# Editing a nanobody against a bacterial FlgD Ig-like domain-containing protein

The target, a bacterial FlgD Ig-like domain-containing protein: MKRYAWAVLGLGLRAAGAAVSGAWGQTPPPVVELKQNYPNPFNPATTIPFALSGELFANGHRPRVTLKIYNVLAQLVVVPILQGTGEPLDNLELTCSSPSGCAYSAYWDGNVPRTGEQAASGVYLYQLTVDGRRYTKKMIVMK

The starting nanobody, numbered sequentially along its chain: DVQLVESGGGLVQPGGSLRLSCAASESISSDDIMAWYRQGPGEQRELVAVIFSDGFTLYADSVKGRFTISRDNAKNMVYLLMSNLRPEDTAVYYCNRGLDGPWGQGTQVTVSS

Structure prediction before any mutation:
């Protein structure tokens, strides 16, 4: 079992739920956060971190997650794996036991399965889909 | 889910210009990407242009220097300004908030004398 609950700051803030009023428009934390890959630029491999807030798992819900990498022509290049499990992020159900949420990482070794070759230098796009909502960032392969 | 409605297509002569519009039913300010695609007669759908939330843009080689994508998050609008149009630009043009479906009805652009 791989745990990415390192987002817990260890401050013990949860129970205090201070009487922070929403009257002045507090911005809630993002429900899904797709983060910048690292390294970026990369050669040959990169890690793509993302985080899901605990509310996505409310009432026993297990969000379905897809991560796809595309070239600049919007052609699918690869579906990377979830780090730790090795499972492709292709409509994969994720679980999280932390009330604040969990952090995850996808891994791409830079190989393009369709061609059997390493990805060429250039801009690539990665799109995270969580329960139908899409989040996209760009990354750079530099050989 | 967000509804995207394309408009602004029409018949235009070679060398002419058109501006396509994409109206979103909900806010697009949180979307990292908005894109235009097109599908010509008997052809596969192809990416035309992408705009990121930070203003970075990508274009297909066939339209670079002629087309400009833009977005107005306050109005929930995405635009494609097409200049120096050619017969091969004839297609149904689609707006999308990602790199895959679902797809709307699109707007027809016909470049013909």
């Amino acid at each position: 079992m791989k745990r990415y609950a390192w987002a817990v700051l260890g401050l013990g803030l949860r129970a205090a739920g201070a009487a922070v009023s929403g009257a002045w428009g507090q911005t809630p934390p993002p429900v899904v956060e797709l983060k910048q890959n690292y390294p970026n630029p990369f050669n040959p491999a990169t890690t793509i971190p993302f985080a899901l807030s605990g509310e996505l798992f409310a009432n026993g819900h297990r969000p379905r997650v897809t991560l796809k990498i595309y070239n600049v022509l919007a052609q699918l290049v690869v579906v990377p794996i979830l780090q730790g499990t090795g499972e492709p992020l292709d409509n994969l159900e994720l679980t999280c036991s932390s009330p604040s949420g969990c952090a995850y990482s996808a891994y791409w070794d830079g190989n393009v399965p369709r061609t059997g070759e390493q990805a060429a230098s250039g801009v690539y796009l990665y799109q995270l889909t969580v329960d139908g909502r899409r989040y996209t960032k760009k990354m750079i392969v530099m050989k | 889910d967000v509804q995207l409605v394309e408009s602004g297509g029409g018949l235009v002569q070679p060398g002419g210009s058109l501006r396509l519009s994409c109206a979103a039913s909900e806010s697009i300010s949180s979307d990292d990407i908005m894109a235009w695609y097109r599908q010509g007669p008997g052809e596969q759908r192809e990416l035309v242009a992408v705009i990121f939330s930070d203003g970075f843009t990508l274009y297909a080689d066939s339209v670079k220097g002629r087309f400009t994508i833009s977005r107005d998050n306050a109005k929930n609008m995405v635009y494609l300004l097409m200049s120096n149009l050619r017969p091969e630009d004839t297609a149904v043009y689609y707006c999308n908030r990602g790199l895959d479906g679902p797809w709307g009805q699109g707007t027809q652009v016909t470049v013909s004398s």

All structures and binding outcomes here are computed predictions, and none comes from an experiment.

## Candidate 1: L99F

Q: The binder's Leu99, in the CDR3 loop, rests against the target's Tyr70, Leu125 and Gln127, and its backbone hydrogen-bonds to Gln127. What does L99F do?

A: It is predicted to be severely damaging, so the starting design remains the parent, the best design so far and the one that receives the next edits. No reliable binding pose emerges. The larger, rigid ring may not fit where leucine does.

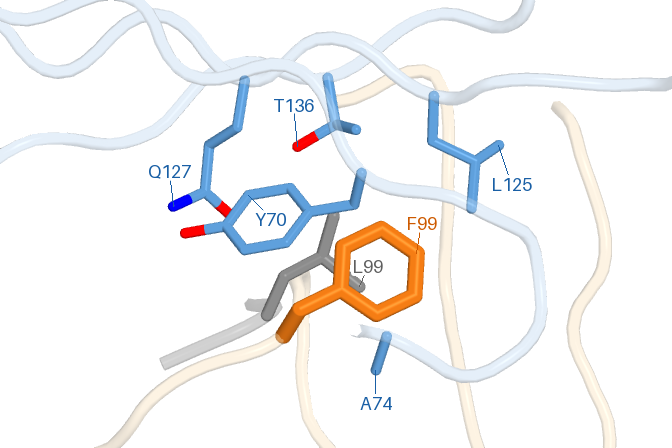
L99F is shown with the old side chain in gray, the new one in orange, and target residues including Tyr70, Leu125 and Gln127 in blue. In every panel, a dashed line is a polar contact in that particular model; a bond that most other predictions lack is treated as absent in the text.

## Candidate 2: E26A, R97Y and L99H

Q: The binder's Glu26 in CDR1 has no lasting target contact. In CDR3, its Arg97 grazes target Arg134, and its Leu99 meets target Tyr70, Leu125 and Gln127. How do E26A, R97Y and L99H fare?

A: The candidate ranks far lower than the parent and is dropped. It cannot be placed confidently on the target. A polar histidine ring may suit leucine's largely nonpolar site poorly, though any of the edits could contribute.

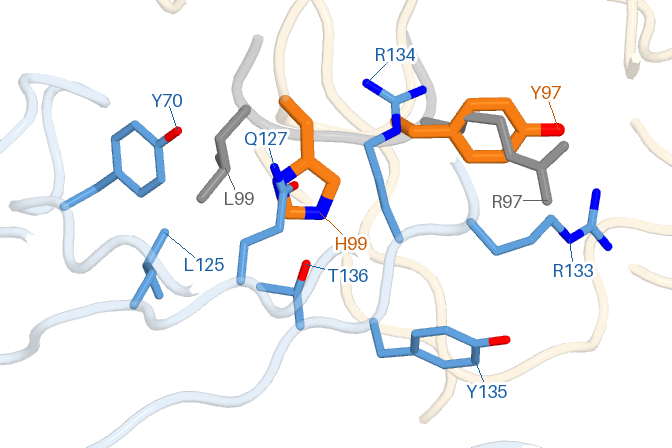
L99H and R97Y are overlaid on the parent's pose near target Tyr70, Leu125, Gln127 and Arg134.

## Candidate 3: F56Y and R97D

Q: The binder's Phe56 in CDR2 lies against target Lys138, while its Arg97 only brushes target Arg134. What follows from F56Y and R97D?

A: The result is a large predicted gain, and this candidate becomes the parent. Binder Tyr56 keeps the Lys138 contact, Asp97 forms a salt bridge with target Arg134, and binder Asp32 now also meets target Tyr135. Replacing repulsion between two arginines with attraction between opposite charges is a plausible reason, but neither edit is tested alone.

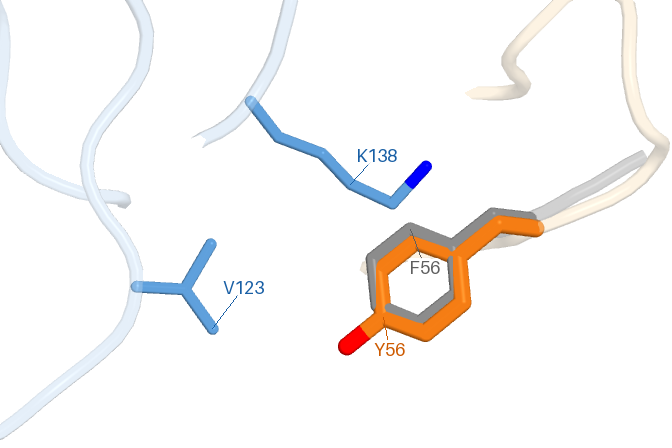
F56Y is shown beside target Val123 and Lys138.

## Candidate 4: L99M

Q: Binder Leu99 still sits against target Tyr70, Leu125 and Gln127. What happens when L99M supplies a longer, unbranched, nonpolar side chain?

A: The edit is predicted to impair binding greatly, and the parent is kept. The modelled complex is too uncertain to read contacts from. In this parent, flexible methionine may hold the loop in place less well than leucine.

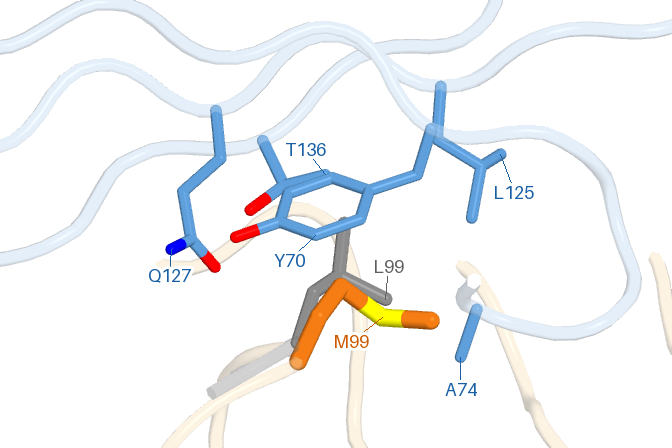
L99M appears with target Tyr70, Ala74, Leu125 and Gln127.

## Candidate 5: D100N

Q: The binder's Asp100 in CDR3 hydrogen-bonds to target Gln127 and holds target Arg134 through a salt bridge and a backbone hydrogen bond. How does D100N compare?

A: It underperforms badly in silico and is discarded. No dependable pose is found. Asparagine has nearly the shape of aspartate but no charge, which suggests that the attraction to target Arg134 matters.

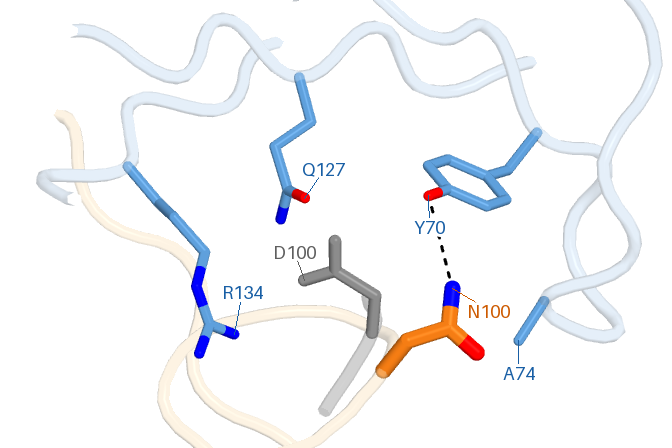
D100N is drawn with target Tyr70, Ala74, Gln127 and Arg134.

## Candidate 6: Y56M and L99V

Q: Binder Tyr56 leans on target Lys138, and binder Leu99 on target Tyr70, Leu125 and Gln127. What is the effect of Y56M with L99V?

A: The pair brings a predicted loss, so the parent stands. Met56 still reaches target Lys138. Val99 touches target Tyr70 and Ala74 and keeps the backbone bond to Gln127, but no longer packs against Leu125 or Gln127. Binder Asp32 trades target Tyr135 for a salt bridge with target Lys137. Valine may be too short for its site, although losing the ring at 56 could also count.

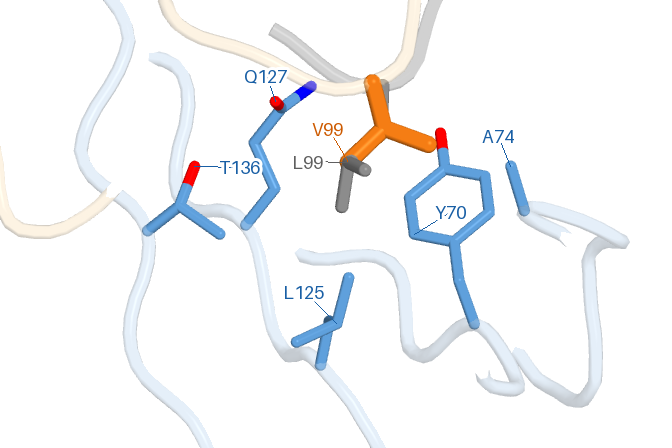
L99V is shown among target Tyr70, Ala74, Leu125 and Gln127.

## Candidate 7: S53D, L58I and L99M

Q: In CDR2, binder Ser53 makes no consistent contact, and Leu58 skims target Val72 and Leu125. Binder Leu99 occupies its site at target Tyr70, Leu125 and Gln127. Where do S53D, L58I and L99M rank?

A: Together they rank far lower, and none is carried forward. Without a trustworthy pose, contacts cannot explain the result. L99M alone already does poorly in this parent, and the other edits do not rescue it.

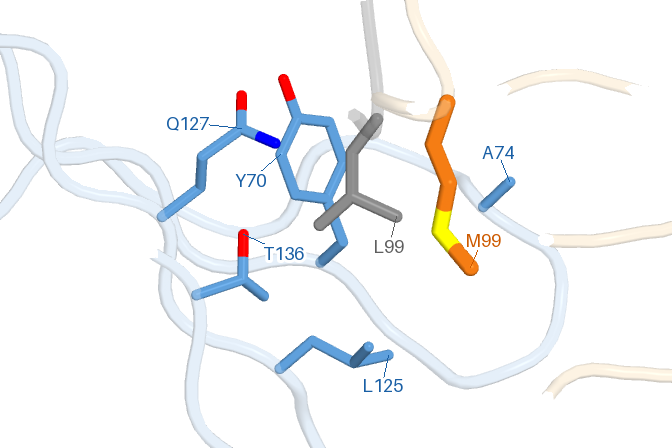
L99M is pictured near target Tyr70, Leu125, Gln127 and Thr136.

## Candidate 8: F52L, D54G and N96D

Q: In CDR2, binder Phe52 covers target Leu125 and Lys138, and binder Asp54 forms a salt bridge with that lysine. Asn96 in CDR3 hydrogen-bonds to target Arg134. What do F52L, D54G and N96D bring?

A: They bring a large predicted loss, leaving the parent unchanged. The binder's placement becomes uncertain. Removing both a ring and a negative charge beside target Lys138 is a possible cause, but the share of N96D is unknown.

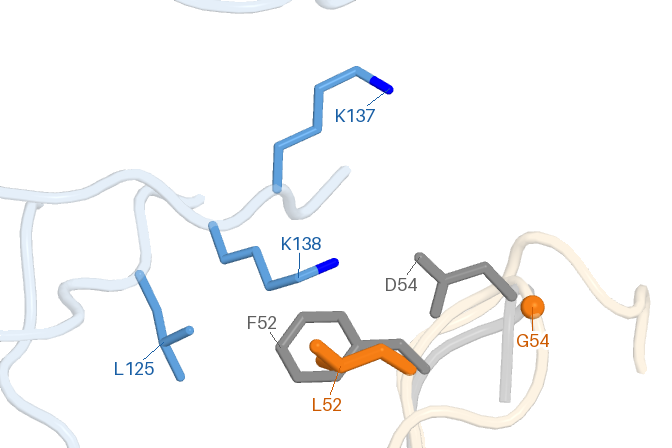
F52L and D54G are laid onto the parent's pose beside target Leu125, Lys137 and Lys138.

## Candidate 9: D32S, I33L and D97Y

Q: In CDR1, binder Asp32 contacts target Tyr135 and Thr136 and hydrogen-bonds to the latter's backbone. Binder Ile33 also touches Thr136, and binder Asp97 pairs with target Arg134. How do D32S, I33L and D97Y perform?

A: They are predicted to be damaging and are not kept. Leu33 preserves the contact with target Thr136, but Ser32 hardly reaches it. Tyr97 lies against target Arg134 without a salt bridge, and binder Leu58 settles onto target Val72. The lost polar interactions probably outweigh the new packing.

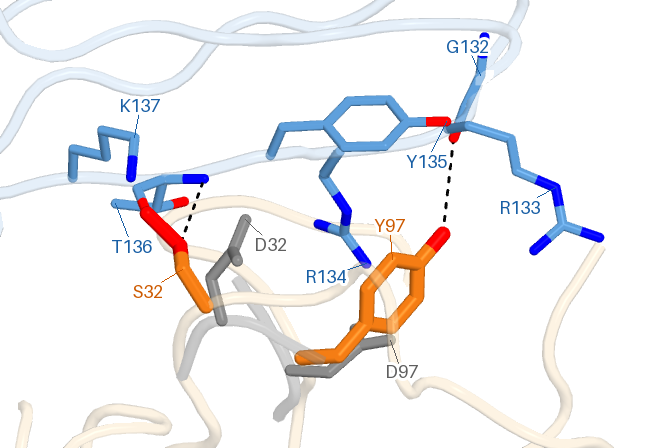
D32S and D97Y appear with target Arg134, Tyr135 and Thr136.

## Candidate 10: M34R, L58I and L99M

Q: Binder Met34 in CDR1 has no stable target contact, and Leu58 lightly touches target Val72 and Leu125. Binder Leu99 meets target Tyr70, Leu125 and Gln127. What comes of M34R, L58I and L99M?

A: The combination is predicted to improve binding and becomes the parent. Ile58 rests on target Val72, while Met99 keeps leucine's contacts and adds target Ala74. In CDR1, Asp31 takes over from Asp32, packing against target Tyr135 and forming a backbone-to-backbone hydrogen bond with target Thr136.

Binder Arg34 makes no lasting contact, yet this candidate differs from candidate 7 only in carrying M34R instead of S53D. Arg34 may act indirectly by reshaping CDR1, though no candidate isolates it. The value of methionine at 99 appears to depend on the rest of the binder.

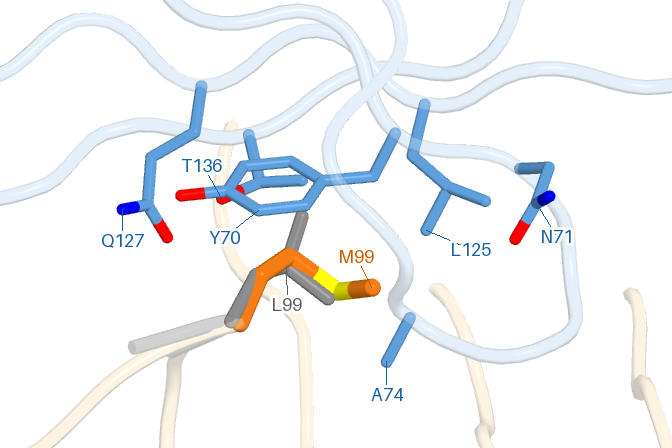
L99M is shown with target Tyr70, Asn71, Ala74, Leu125 and Gln127.

## Candidate 11: Y56M and M99I

Q: Binder Tyr56 contacts target Lys138, and binder Met99 spans target Tyr70, Ala74, Leu125 and Gln127. What do Y56M and M99I change?

A: The candidate underperforms by a wide margin in silico and is set aside. Met56 retains the lysine contact, and Ile99 loses only the packing against target Gln127, keeping the backbone bond. So small a change does not fully explain the loss. As in candidate 6, either methionine at 56 or a side chain branched close to the backbone at 99 may be responsible.

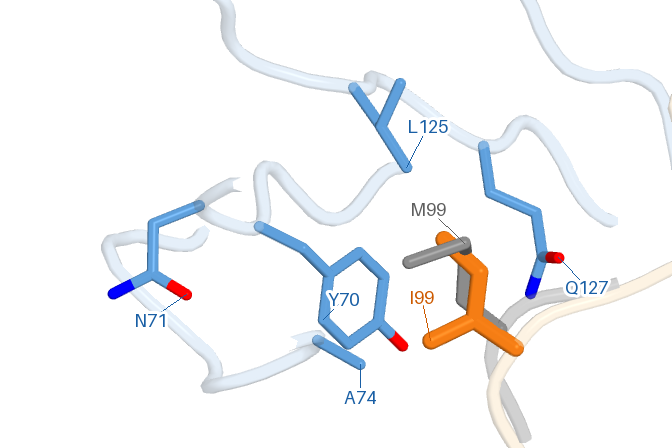
M99I is drawn beside target Tyr70, Ala74, Leu125 and Gln127.

## Candidate 12: D32L, M99Y and D100F

Q: Binder Asp32 now just grazes target Arg134 and Thr136. Binder Met99 lies across target Tyr70, Ala74, Leu125 and Gln127, while binder Asp100 bonds to target Gln127 and Arg134. How do D32L, M99Y and D100F fare?

A: They are predicted to be highly damaging, and the parent stays. No convincing pose results. A ring at 99 and a lost charge at 100 are both likely burdens, given candidates 1 and 5.

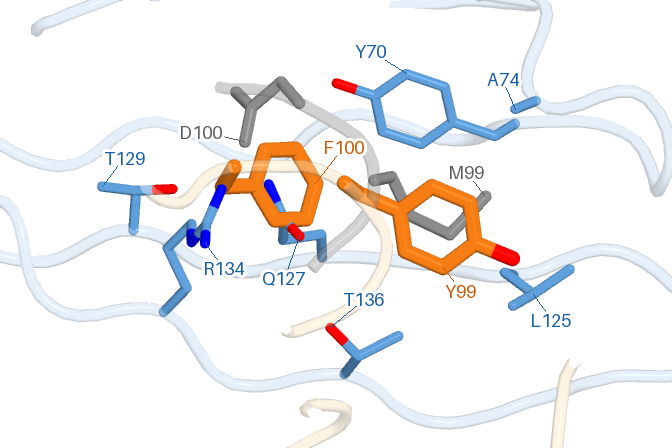
M99Y and D100F are superimposed on the parent's pose near target Tyr70, Leu125, Gln127 and Arg134.

## Candidate 13: S30I and D100N

Q: Binder Ser30 in CDR1 has no regular partner on the target, whereas Asp100 engages target Gln127 and Arg134. What is predicted for S30I with D100N?

A: The candidate ranks lower and is not adopted. Ile30 finds no lasting contact. Asn100 hydrogen-bonds to both target residues but lacks the salt bridge. Together with candidate 5, this suggests that hydrogen bonds do not fully replace the charge.

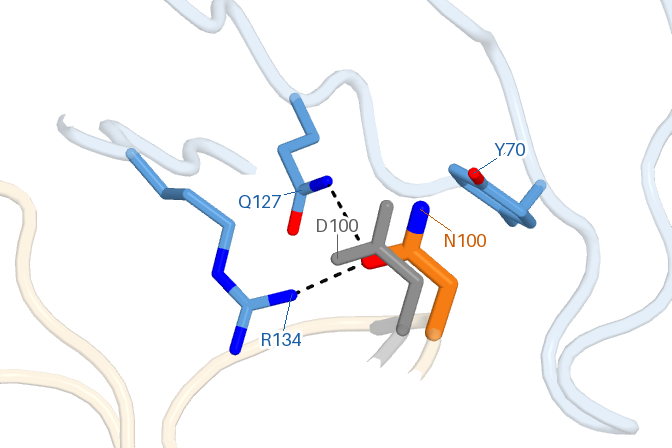
D100N appears beside target Tyr70, Gln127 and Arg134.

## Candidate 14: F52E

Q: In this parent, binder Phe52 lies over target Leu125, Lys137 and Lys138. What happens when F52E places a negative charge there?

A: The predicted loss is large, so Phe52 stays. The binder has no well-defined position on the target. Although lysines are positively charged, the ring probably uses their hydrocarbon stems and target Leu125 as a nonpolar surface, which glutamate would cover poorly.

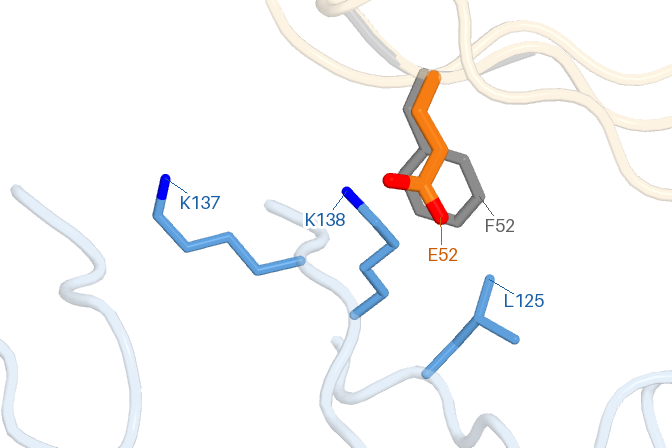
F52E is overlaid on the parent's pose with target Leu125, Lys137 and Lys138.

## Candidate 15: F52Y

Q: F52Y adds a hydroxyl to the binder ring that contacts target Leu125, Lys137 and Lys138. How does it rank?

A: It ranks far below the parent and is rejected. Again there is no reliable pose to inspect. An aromatic ring alone seems insufficient, perhaps because the hydroxyl is crowded or buried without a hydrogen-bond partner.

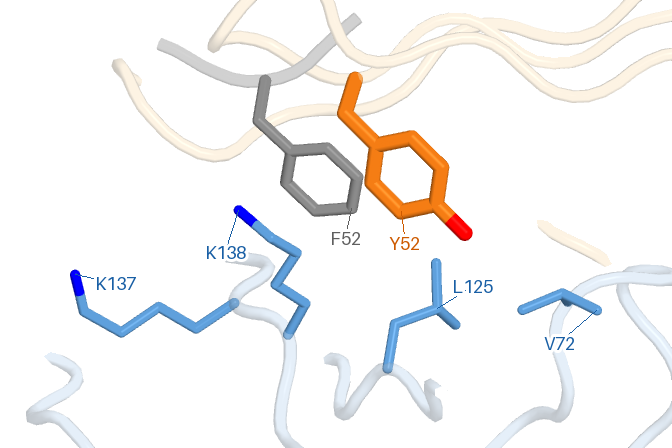
F52Y is shown with target Val72, Leu125, Lys137 and Lys138.

## Candidate 16: F52L and D54A

Q: Binder Phe52 rests on target Leu125, Lys137 and Lys138, and binder Asp54 pairs with the charge of Lys138. What do F52L and D54A do?

A: They are predicted to impair binding severely, and neither is retained. The complex cannot be modelled with confidence. As in candidate 8, reduced packing, the missing salt bridge or both could be the cause.

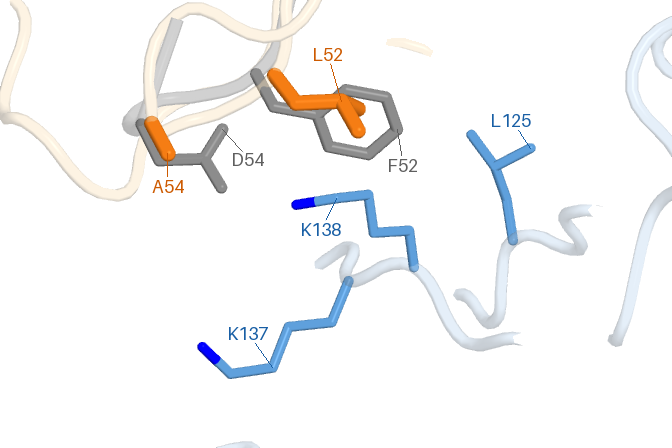
F52L and D54A are placed on the parent's pose near target Leu125, Lys137 and Lys138.

## Candidate 17: D31A

Q: Binder Asp31 in CDR1 touches target Tyr135, and its backbone hydrogen-bonds to that of target Thr136. What is the effect of D31A?

A: The edit is predicted to be advantageous and is kept. Ala31 makes the same contacts, so these do not explain the gain. Alanine may avoid the cost of stripping water from a charged group that has no salt-bridge partner on the target.

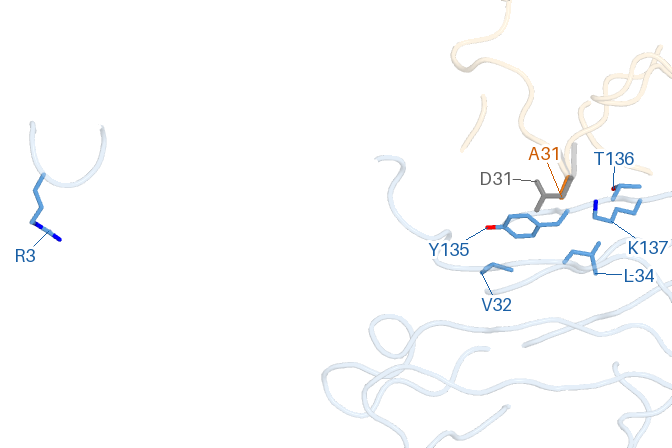
D31A is pictured with target Tyr135, Thr136 and Lys137.

## The design with D31A, M34R, F56Y, L58I, R97D and L99M

Candidate 17 is the best overall, adding D31A to the edits of candidates 3 and 10. It ranks far higher than the starting design, and its interface is predicted with confidence.

Its sequence: DVQLVESGGGLVQPGGSLRLSCAASESISSADIRAWYRQGPGEQRELVAVIFSDGYTIYADSVKGRFTISRDNAKNMVYLLMSNLRPEDTAVYYCNDGMDGPWGQGTQVTVSS

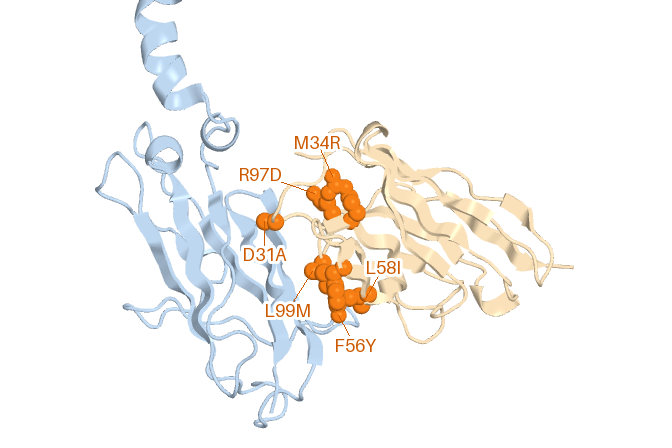
The whole final complex is shown with the target in pale blue, the binder in pale orange, and side chains that differ from the start as orange spheres.

## What this target wants from a binder

The predictions favor acidic side chains facing the target's strand residues Arg134 and Lys138. Binder Asp97 and Asp100 form salt bridges with the arginine, supported by hydrogen bonds from Asn96 and the backbone of Gly101. Binder Asp54 pairs with the lysine, with Tyr56 packed alongside.

They also favor a close nonpolar fit around target Leu125. Phenylalanine is preferred at binder position 52. Position 99 suits leucine, or methionine when accompanied by Arg34 and Ile58, both reaching target Tyr70, Leu125 and Gln127. Binder Ile58 and framework Leu47 cover the target's loop residues Val72 and Ala74.

In CDR1, alanine is favored over aspartate at 31, where the backbone supplies the hydrogen bond to target Thr136, and binder Ile33 packs against that same residue.

The predictions argue against neutralizing Asp100, adding polarity at 52 or placing a ring at 99. Candidates that remove Asp54 or Asp97, or pair Met56 with valine or isoleucine at 99, also rank lower, though those edits are seen only in combinations.